# Editing a nanobody against a Lentzea protein

The target was a transcriptional activator domain-containing protein from Lentzea, possibly a single domain of it.

Target sequence: MCEAEITEVRARYVHNLLALGELRLVTADPVQAWRLADRALRLEPFEPRGHRLALAAALRARNPQRTAETRARVLDSLRQLGVRPDPATEILLRQSVSS

Starting nanobody, numbered sequentially along the chain: EVQLVESGGGLVQPGGSLRLSCAASGGSSSDSVMGWFRQAPGKEREFVAAIVEDIGFTAYADSVKGRFTISADNSKNTAYLQMNSLKPEDTAVYYCAKINTPDKFDWGQGTLVTVSS

Modelled complex:
């Protein structure tokens, strides 16, 4: 298997993790949703969909320590990229401070 | 107690658009998820789209991403599903759901969407 095929398989796996995690979140399992996002972010640390899922799941689970840790992880990733968060990510980051 | 009323279903040609509405009454509006599921004849109910109202998080099934948009109007306690570029495989009964806790789903009665030439 060449590097391009390995990269495509990893991207598909991350997509599937995030899709499942989003479903877990909206069907009332935020703890598992967070775990799926965490797993996705270990493979693709800069994926905005993963950032948003992790933040939303932590907020939904009402776990202040996990929320703060997730916020810090997302901000560190954005700092490494030198970019501003997109509007949807920014809303979740703002919510993560006030909880 | 939560009551959910779906509307906006109907018959539409392929490539057409429909907008579904789900009006909720009763219950708490905070910390809730409003979502849409659909069930085609002979198939299991499947997730379509949802919005976590208090934080604005949205999620979509892959089969509808880019074609459907979920939104909410908190002043009317209503969620909307804008369905564009409709295909025959989108034919189903569409159910609104409200989820306040991990173990509780409240369902509407459903509205039929038929996409046929």
């Amino acid at each position: 298997m060449c590097e391009a095929e390995i990269t495509e398989v990893r991207a598909r796996y991350v997509h599937n993790l995030l899709a499942l995690g989003e479903l877990r979140l909206v069907t009332a399992d935020p703890v598992q949703a967070w775990r799926l996002a965490d797993r996705a972010l270990r493979l693709e640390p800069f994926e905005p969909r993963g950032h948003r899922l992790a933040l939303a799941a932590a907020l939904r689970a009402r776990n202040p320590q996990r929320t703060a840790e997730t916020r810090a992880r997302v901000l560190d990733s954005l700092r490494q990229l030198g970019v501003r968060p997109d509007p949807a990510t920014e809303i979740l980051l703002r919510q993560s401070v006030s909880s | 107690e939560v009551q959910l009323v779906e509307s906006g279903g109907g018959l539409v040609q392929p490539g057409g658009s429909l907008r579904l509405s789900c009006a909720a009454s009763g219950g708490s509006s905070s910390d809730s998820v409003m979502g849409w599921f659909r069930q085609a004849p002979g198939k299991e109910r499947e997730f379509v789209a949802a919005i976590v109202e208090d934080i604005g998080f949205t999620a979509y099934a892959d089969s509808v991403k880019g074609r459907f948009t979920i939104s909410a109007d908190n002043s009317k306690n209503t969620a909307y599903l804008q369905m564009n570029s409709l295909k025959p495989e989108d034919t189903a009964v569409y159910y609104c759901a409200k989820i306040n806790t991990p173990d509780k789903f409240d369902w509407g009665q459903g509205t039929l969407v038929t996409v046929s030439s």

Every structure and binding outcome here came from computation rather than experiment.

## Trial 1: Ser32Glu and Asn100Gly

Introduced into the binder, Ser32Glu and Asn100Gly compromised predicted affinity. Ser32 in CDR1 and Asn100 in CDR3 had both just grazed the target's Arg60. You might have expected glutamate to pair with that arginine, but the variant could not be placed reliably, and neither edit could be blamed alone.

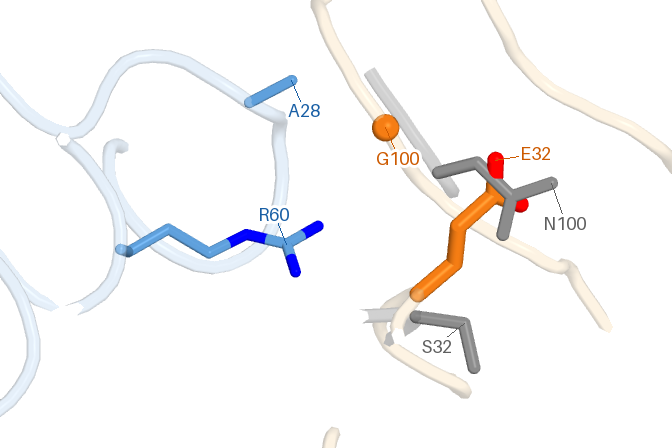
Asn100Gly and Ser32Glu overlaid on the parent's pose near target Ala28 and Arg60, with old side chains gray, new ones orange and target residues blue. The close-ups each come from a single predicted structure, whose polar contacts are dashed; the text counts only contacts that most of the models share.

## Trial 2: Ser32Trp, Pro102Leu and Phe105Ser

When the binder took on Ser32Trp, Pro102Leu and Phe105Ser, its predicted engagement was severely impaired. In CDR3, Pro102 had rested on the target's Ala28 and Phe105 on its Thr27. Both were replaced while a bulky ring arrived near target Arg60, and no dependable binding mode remained.

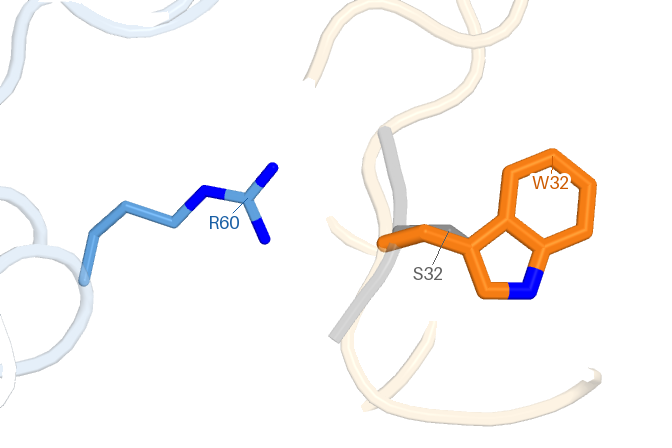
Ser32Trp overlaid on the parent's pose beside target Arg60.

## Trial 3: Asp54Gly, Phe57Trp and Phe105Leu

Asp54Gly, Phe57Trp and Phe105Leu together were predicted to be strongly affinity-reducing. Phe57, in CDR2, had nestled among the target's helical residues Glu22, Leu25, Leu53 and Ala56. Tryptophan may have been too large there. But the binder also gave up Asp54, which brushed target Gln95, and the ring at 105, and the resulting pose was too uncertain to interpret.

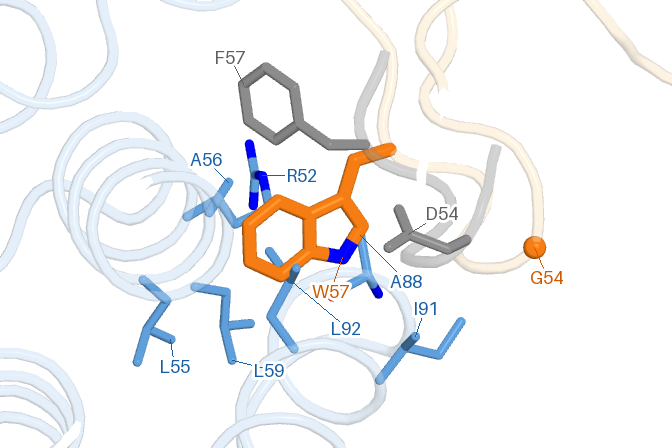
Phe57Trp and Asp54Gly overlaid on the parent's pose, with target Arg52, Ala56, Leu59, Ile91 and Leu92 among the residues drawn.

## Trial 4: Gly56Leu

For Gly56Leu, the computed verdict was stabilizing for binding. Neither residue at this CDR2 position touched the target consistently, so direct contact did not explain the gain. Leucine restricts the backbone more than glycine does and perhaps steadied the loop. This variant became the parent sequence, and in it the binder's Asp54 formed a salt bridge with target Arg60.

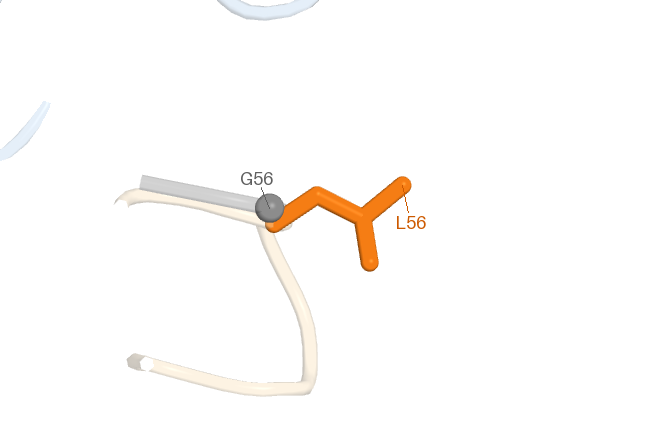
Gly56Leu, with no target residue close enough to be drawn.

## Trial 5: Phe105Asn

Phe105Asn on its own gave a far weaker predicted affinity. The binder's phenylalanine had leaned against target Thr27, and with a small polar amide in its place the complex could not be modelled with confidence. The ring may have mattered for that contact, for supporting CDR3, or both.

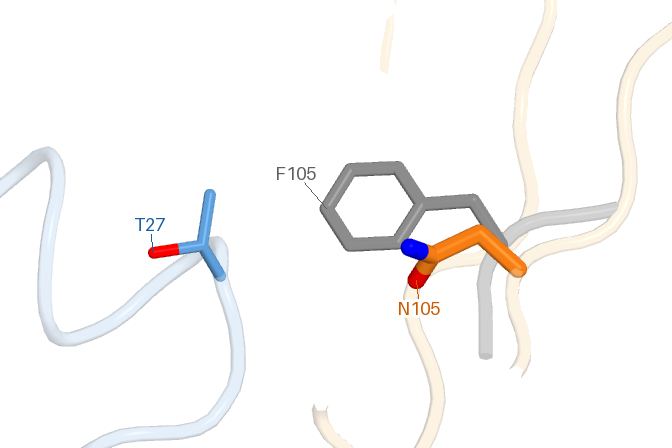
Phe105Asn overlaid on the parent's pose near target Thr27.

## Trial 6: Asp54Glu and Ile55Tyr

With Asp54Glu and Ile55Tyr, engagement was expected to be badly impaired. Binder Asp54 had paired with target Arg60, while Ile55 lay against target Ala56, Leu92 and Gln95. Glutamate kept the charge but lengthened the reach, and tyrosine added bulk. Either could have spoiled the fit, and no trustworthy pose emerged.

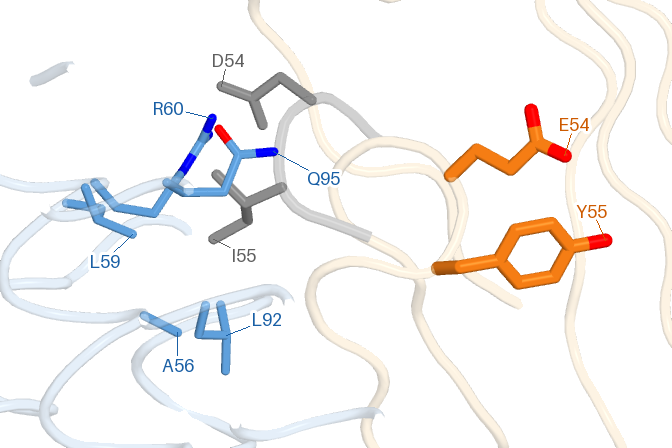
Ile55Tyr and Asp54Glu overlaid on the parent's pose among target Ala56, Leu59, Arg60, Leu92 and Gln95.

## Trial 7: Asp31Lys, Ala50Phe and Asp54Tyr

The combination of Asp31Lys, Ala50Phe and Asp54Tyr was classed as sharply reducing predicted affinity. Binder Asp31 had made a salt bridge to target Arg62 and a backbone hydrogen bond to Arg60, and Ala50 had sat against target Val26. So two acids facing arginines disappeared, one becoming positive, while a ring replaced a methyl group. Repulsion and crowding were both plausible, though the placement was too doubtful to say.

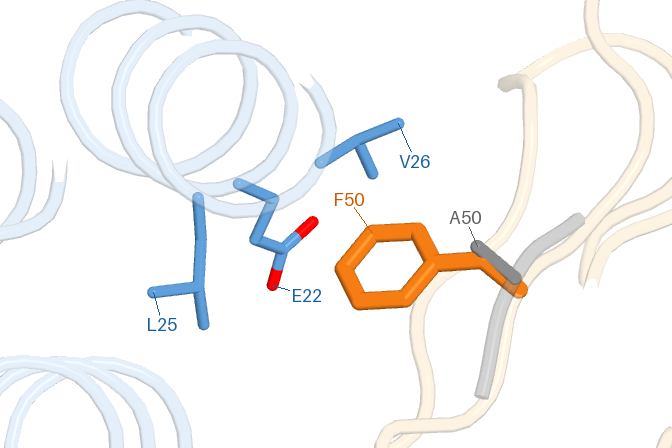
Ala50Phe beside target Glu22, Leu25 and Val26.

## Trial 8: Pro102Met

Pro102Met came out as destabilizing for predicted binding. Here we could follow the contact: the binder's proline had touched target Ala28, whereas methionine reached Asp29 instead. A flexible, greasy chain beside an acid may have been a poor exchange.

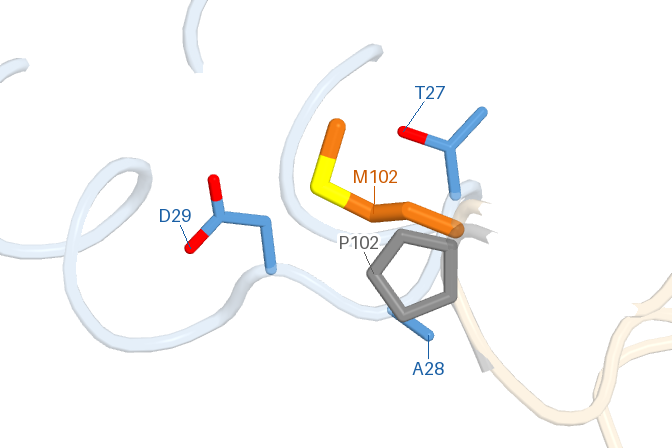
Pro102Met near target Thr27, Ala28 and Asp29.

## Trial 9: Val33Tyr and Phe105Leu

Introducing Val33Tyr and Phe105Leu heavily compromised modelled affinity. Binder Val33, in CDR1, had met target Val26, right beside the Thr27 that Phe105 touched. One side chain grew considerably and the other lost its ring, leaving no convincing complex in which to separate their effects.

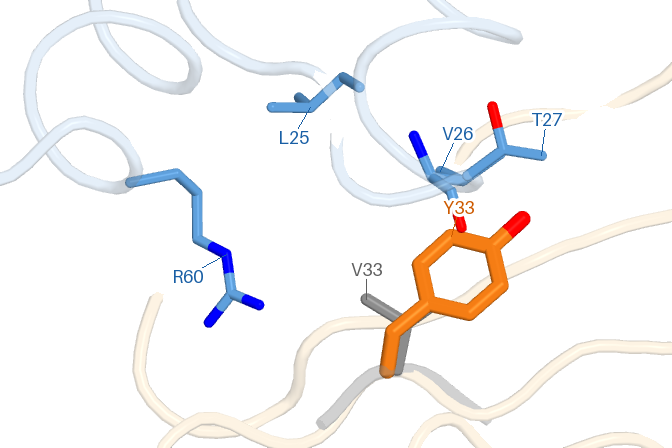
Val33Tyr overlaid on the parent's pose near target Leu25, Val26, Thr27 and Arg60.

## Trial 10: Asp54Ser

Once the binder carried Asp54Ser, its predicted engagement fell steeply, and its position on the target became uncertain. Serine is short and neutral, so it could not maintain the salt bridge to target Arg60. This parent sequence apparently depended on that pairing.

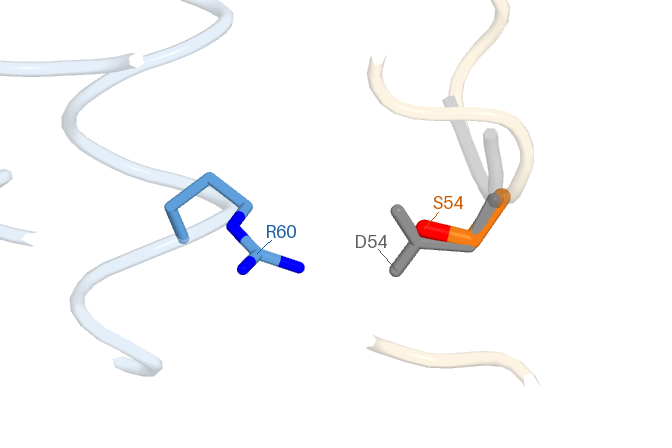
Asp54Ser overlaid on the parent's pose beside target Arg60.

## Trial 11: Val33Tyr, Ala59Lys and Phe105Ser

Val33Tyr, Ala59Lys and Phe105Ser were computed to be strongly affinity-reducing. Binder Ala59 had lain against target Glu22, so lysine offered a complementary charge in principle. But the edits also altered the residues facing target Val26 and Thr27, and without a credible pose the lysine's own effect stayed unknown.

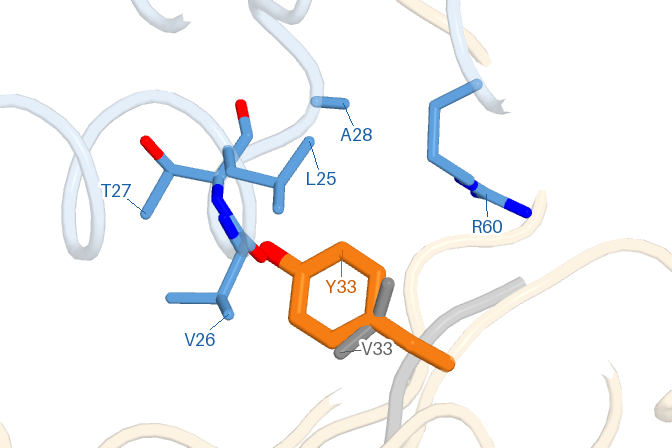
Val33Tyr overlaid on the parent's pose, with target Leu25, Val26, Thr27, Ala28 and Arg60.

## Trial 12: Ser30Pro, Ser32Gly and Phe105Tyr

The predicted verdict on Ser30Pro, Ser32Gly and Phe105Tyr was severely destabilizing for binding, with no reliable placement. Both binder serines had only skimmed target Arg60, but proline and glycine could have reshaped the CDR1 backbone. Tyrosine kept the ring that faced target Thr27, so either its added hydroxyl or the loop edits might have been responsible.

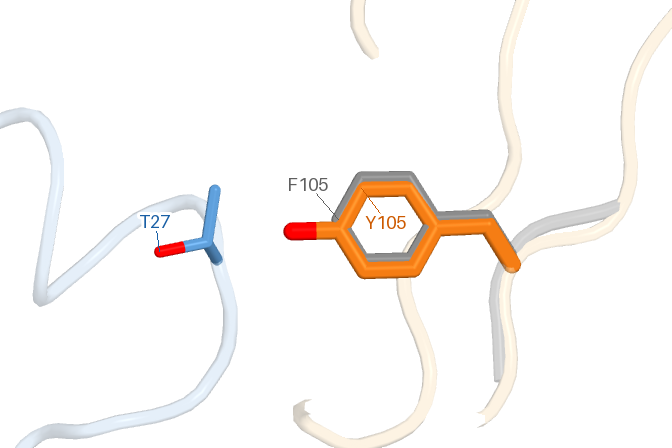
Phe105Tyr overlaid on the parent's pose near target Thr27.

## Trial 13: Val33Met, Phe57Leu and Ile99Val

Introduced together, Val33Met, Phe57Leu and Ile99Val gave a much poorer predicted affinity and an unresolved binding mode. Binder Val33 had contacted target Val26, Ile99 had contacted Thr27, and Phe57 had spanned Glu22, Leu25, Arg52, Leu53 and Ala56. Notice that all three replacements were hydrophobic, which suggested that shape mattered at one or more of these sites.

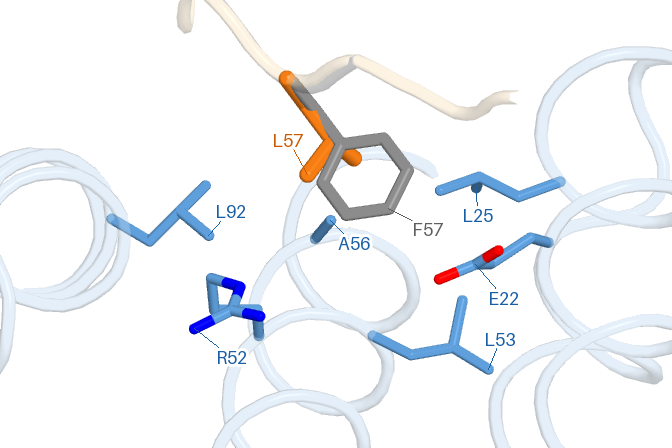
Phe57Leu overlaid on the parent's pose among target Glu22, Leu25, Arg52, Leu53, Ala56 and Leu92.

## Trial 14: Asp54Gln, Ile55Asp and Asn100Asp

With Asp54Gln, Ile55Asp and Asn100Asp, the binder was expected to engage far less well, and it found no dependable position. Glutamine removed the charge that had paired with target Arg60. Aspartate at 55 put an acid where isoleucine had met target Ala56, Leu92 and Gln95, a probably costly move on a largely nonpolar patch. Binder Asn100 had only brushed target Ala28.

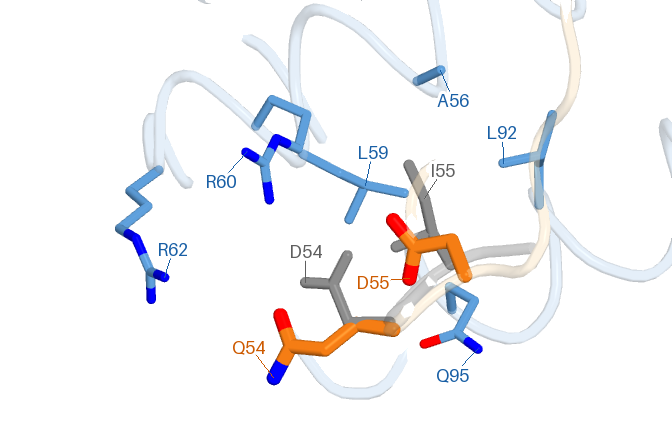
Ile55Asp and Asp54Gln overlaid on the parent's pose near target Ala56, Leu59, Arg60, Arg62, Leu92 and Gln95.

## Trial 15: Val52Ile, Asp54Ser and Pro102Arg

Val52Ile, Asp54Ser and Pro102Arg were predicted to be strongly affinity-enhancing. In CDR2, Val52 had touched target Arg60, and the larger isoleucine also reached Leu25 and Val26. Binder Ser54 gave up the salt bridge and merely grazed target Arg60 and Gln95. Arg102 lost proline's contact with target Ala28 and had no consistent partner. Elsewhere, binder Leu56 now met target Ile91, while Phe57 left target Arg52.

Remember that Asp54Ser alone had been very damaging in the predictions, so context mattered. Broader hydrophobic contact may have made the salt bridge dispensable, although Val52Ile was never isolated. All three edits passed into the parent sequence.

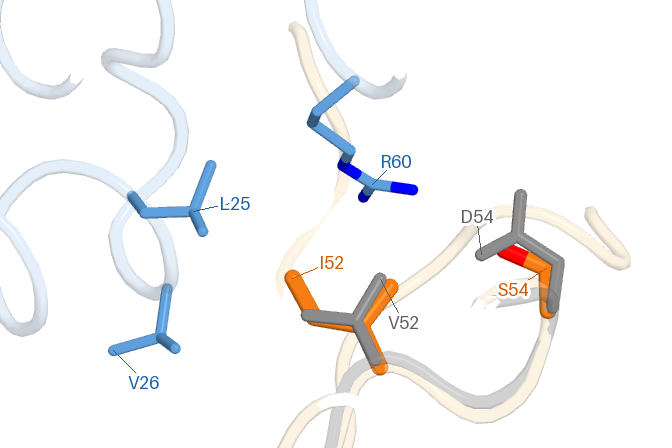
Val52Ile and Asp54Ser with target Leu25, Val26 and Arg60.

## Trial 16: Val33Thr and Asn100Tyr

For Val33Thr and Asn100Tyr, the modelled verdict was stabilizing for binding. Threonine has nearly valine's shape but carries a hydroxyl, and it kept the contact with target Val26 while adding a hydrogen bond to Arg60. Binder Tyr100 touched target Thr27 and Ala28 only lightly, much as asparagine had touched Ala28.

Binder Ile55 also gained a backbone hydrogen bond to target Gln95. Against that, framework Phe47 lost target Val26, Phe105 lost Thr27, and Arg102 approached the like-charged target Arg24. The hydrogen bonds were a plausible source of the gain, but the edits arrived together, and both joined the parent sequence.

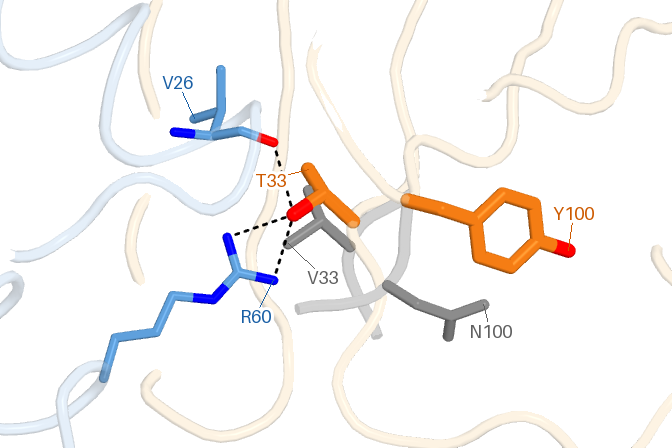
Val33Thr and Asn100Tyr, with target Val26 and Arg60.

## Trial 17: Ile55Pro, Leu56Met and Ile99Tyr

Introducing Ile55Pro, Leu56Met and Ile99Tyr compromised predicted affinity. Binder Pro55 kept target Ala56 and reached Leu59, Arg60 and Leu92, but lost Gln95 and the backbone hydrogen bond to it. Met56 traded leucine's contact with target Ile91 for glancing ones with Leu92 and Gln95, while Tyr99 stayed on target Thr27.

There were compensations. Binder Phe47 regained target Val26, Ser54 made a backbone hydrogen bond to Arg60, and Arg102 moved from Arg24 to Asp29. Yet binder Thr33 lost its bond to target Arg60, and Ala59 left Glu22. Those losses perhaps outweighed the gains, and the parent sequence was retained.

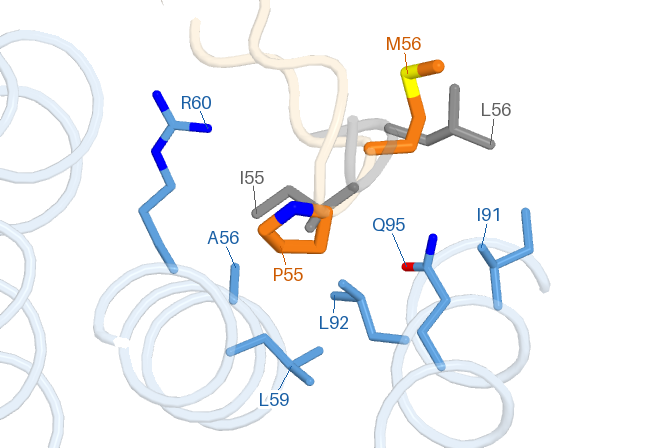
Ile55Pro and Leu56Met among target Ala56, Leu59, Arg60, Ile91, Leu92 and Gln95.

## Trial 18: Ser28Asn

When the binder took on Ser28Asn, its predicted engagement was essentially preserved. Neither small polar residue at this CDR1 position held a lasting contact with the target, and the edit was not carried forward.

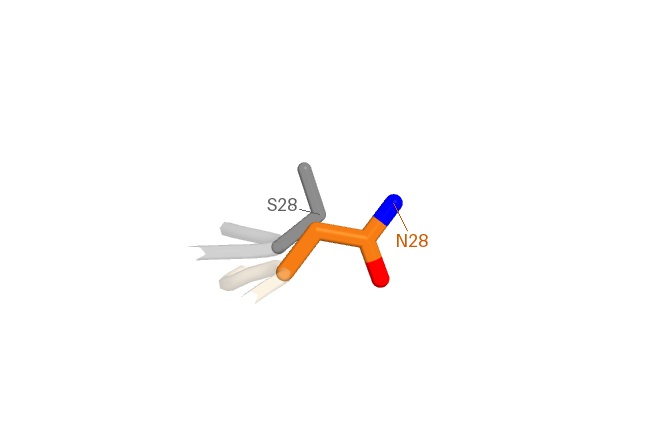
Ser28Asn, with no target residue near enough to be drawn.

## The resulting design

The best design came from trial 16 and carried Val33Thr, Val52Ile, Asp54Ser, Gly56Leu, Asn100Tyr and Pro102Arg. Its predicted binding was far better than at the start, with a confidently modelled interface.

Final sequence: EVQLVESGGGLVQPGGSLRLSCAASGGSSSDSTMGWFRQAPGKEREFVAAIIESILFTAYADSVKGRFTISADNSKNTAYLQMNSLKPEDTAVYYCAKIYTRDKFDWGQGTLVTVSS

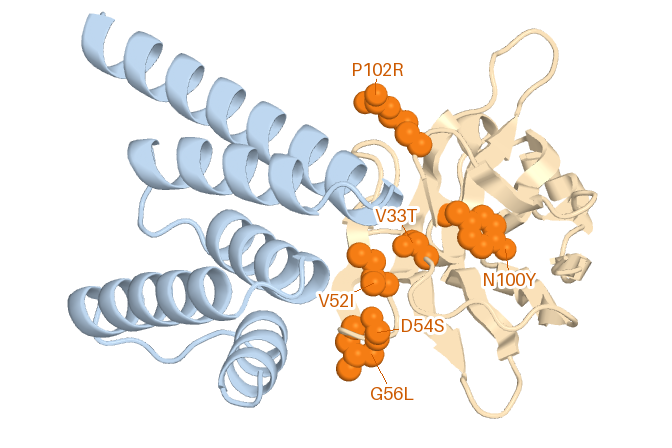
The whole final complex, with the target pale blue, the binder pale orange and side chains that differ from the start as orange spheres.

## What this target wanted from a binder

The predictions favored a closely fitted, hydrophobic CDR2 against the target's helices. That meant binder Phe57 among Glu22, Leu25, Leu53 and Ala56, Ile52 across Leu25, Val26 and Arg60, Ile55 at Ala56 and Gln95, and Leu56 at Ile91. Small alanines at binder positions 50 and 59 met target Val26 and Glu22, and Ile99 covered Thr27. From the framework, Phe47 touched target Leu23 and Asp62 hydrogen-bonded to His15.

They also favored polar partners for target Arg60, supplied in the end by a salt bridge from binder Asp31 and a hydrogen bond from the compact Thr33. Binder Asp54 gave way successfully only alongside Val52Ile and Pro102Arg.

Every variant that replaced binder Phe105 fared far worse in the predictions, although only asparagine was tried alone and the final design no longer held its Thr27 contact. Methionine at 102 was also disfavored. Much larger side chains at 33 and 50, and replacements of Ile55 or Phe57, appeared only in losing combinations, so those cautions were less certain. Finally, binder Lys65 and Arg102 remained close to target Arg49 and Arg24, like-charge pairings that the predictions tolerated but never showed to be useful.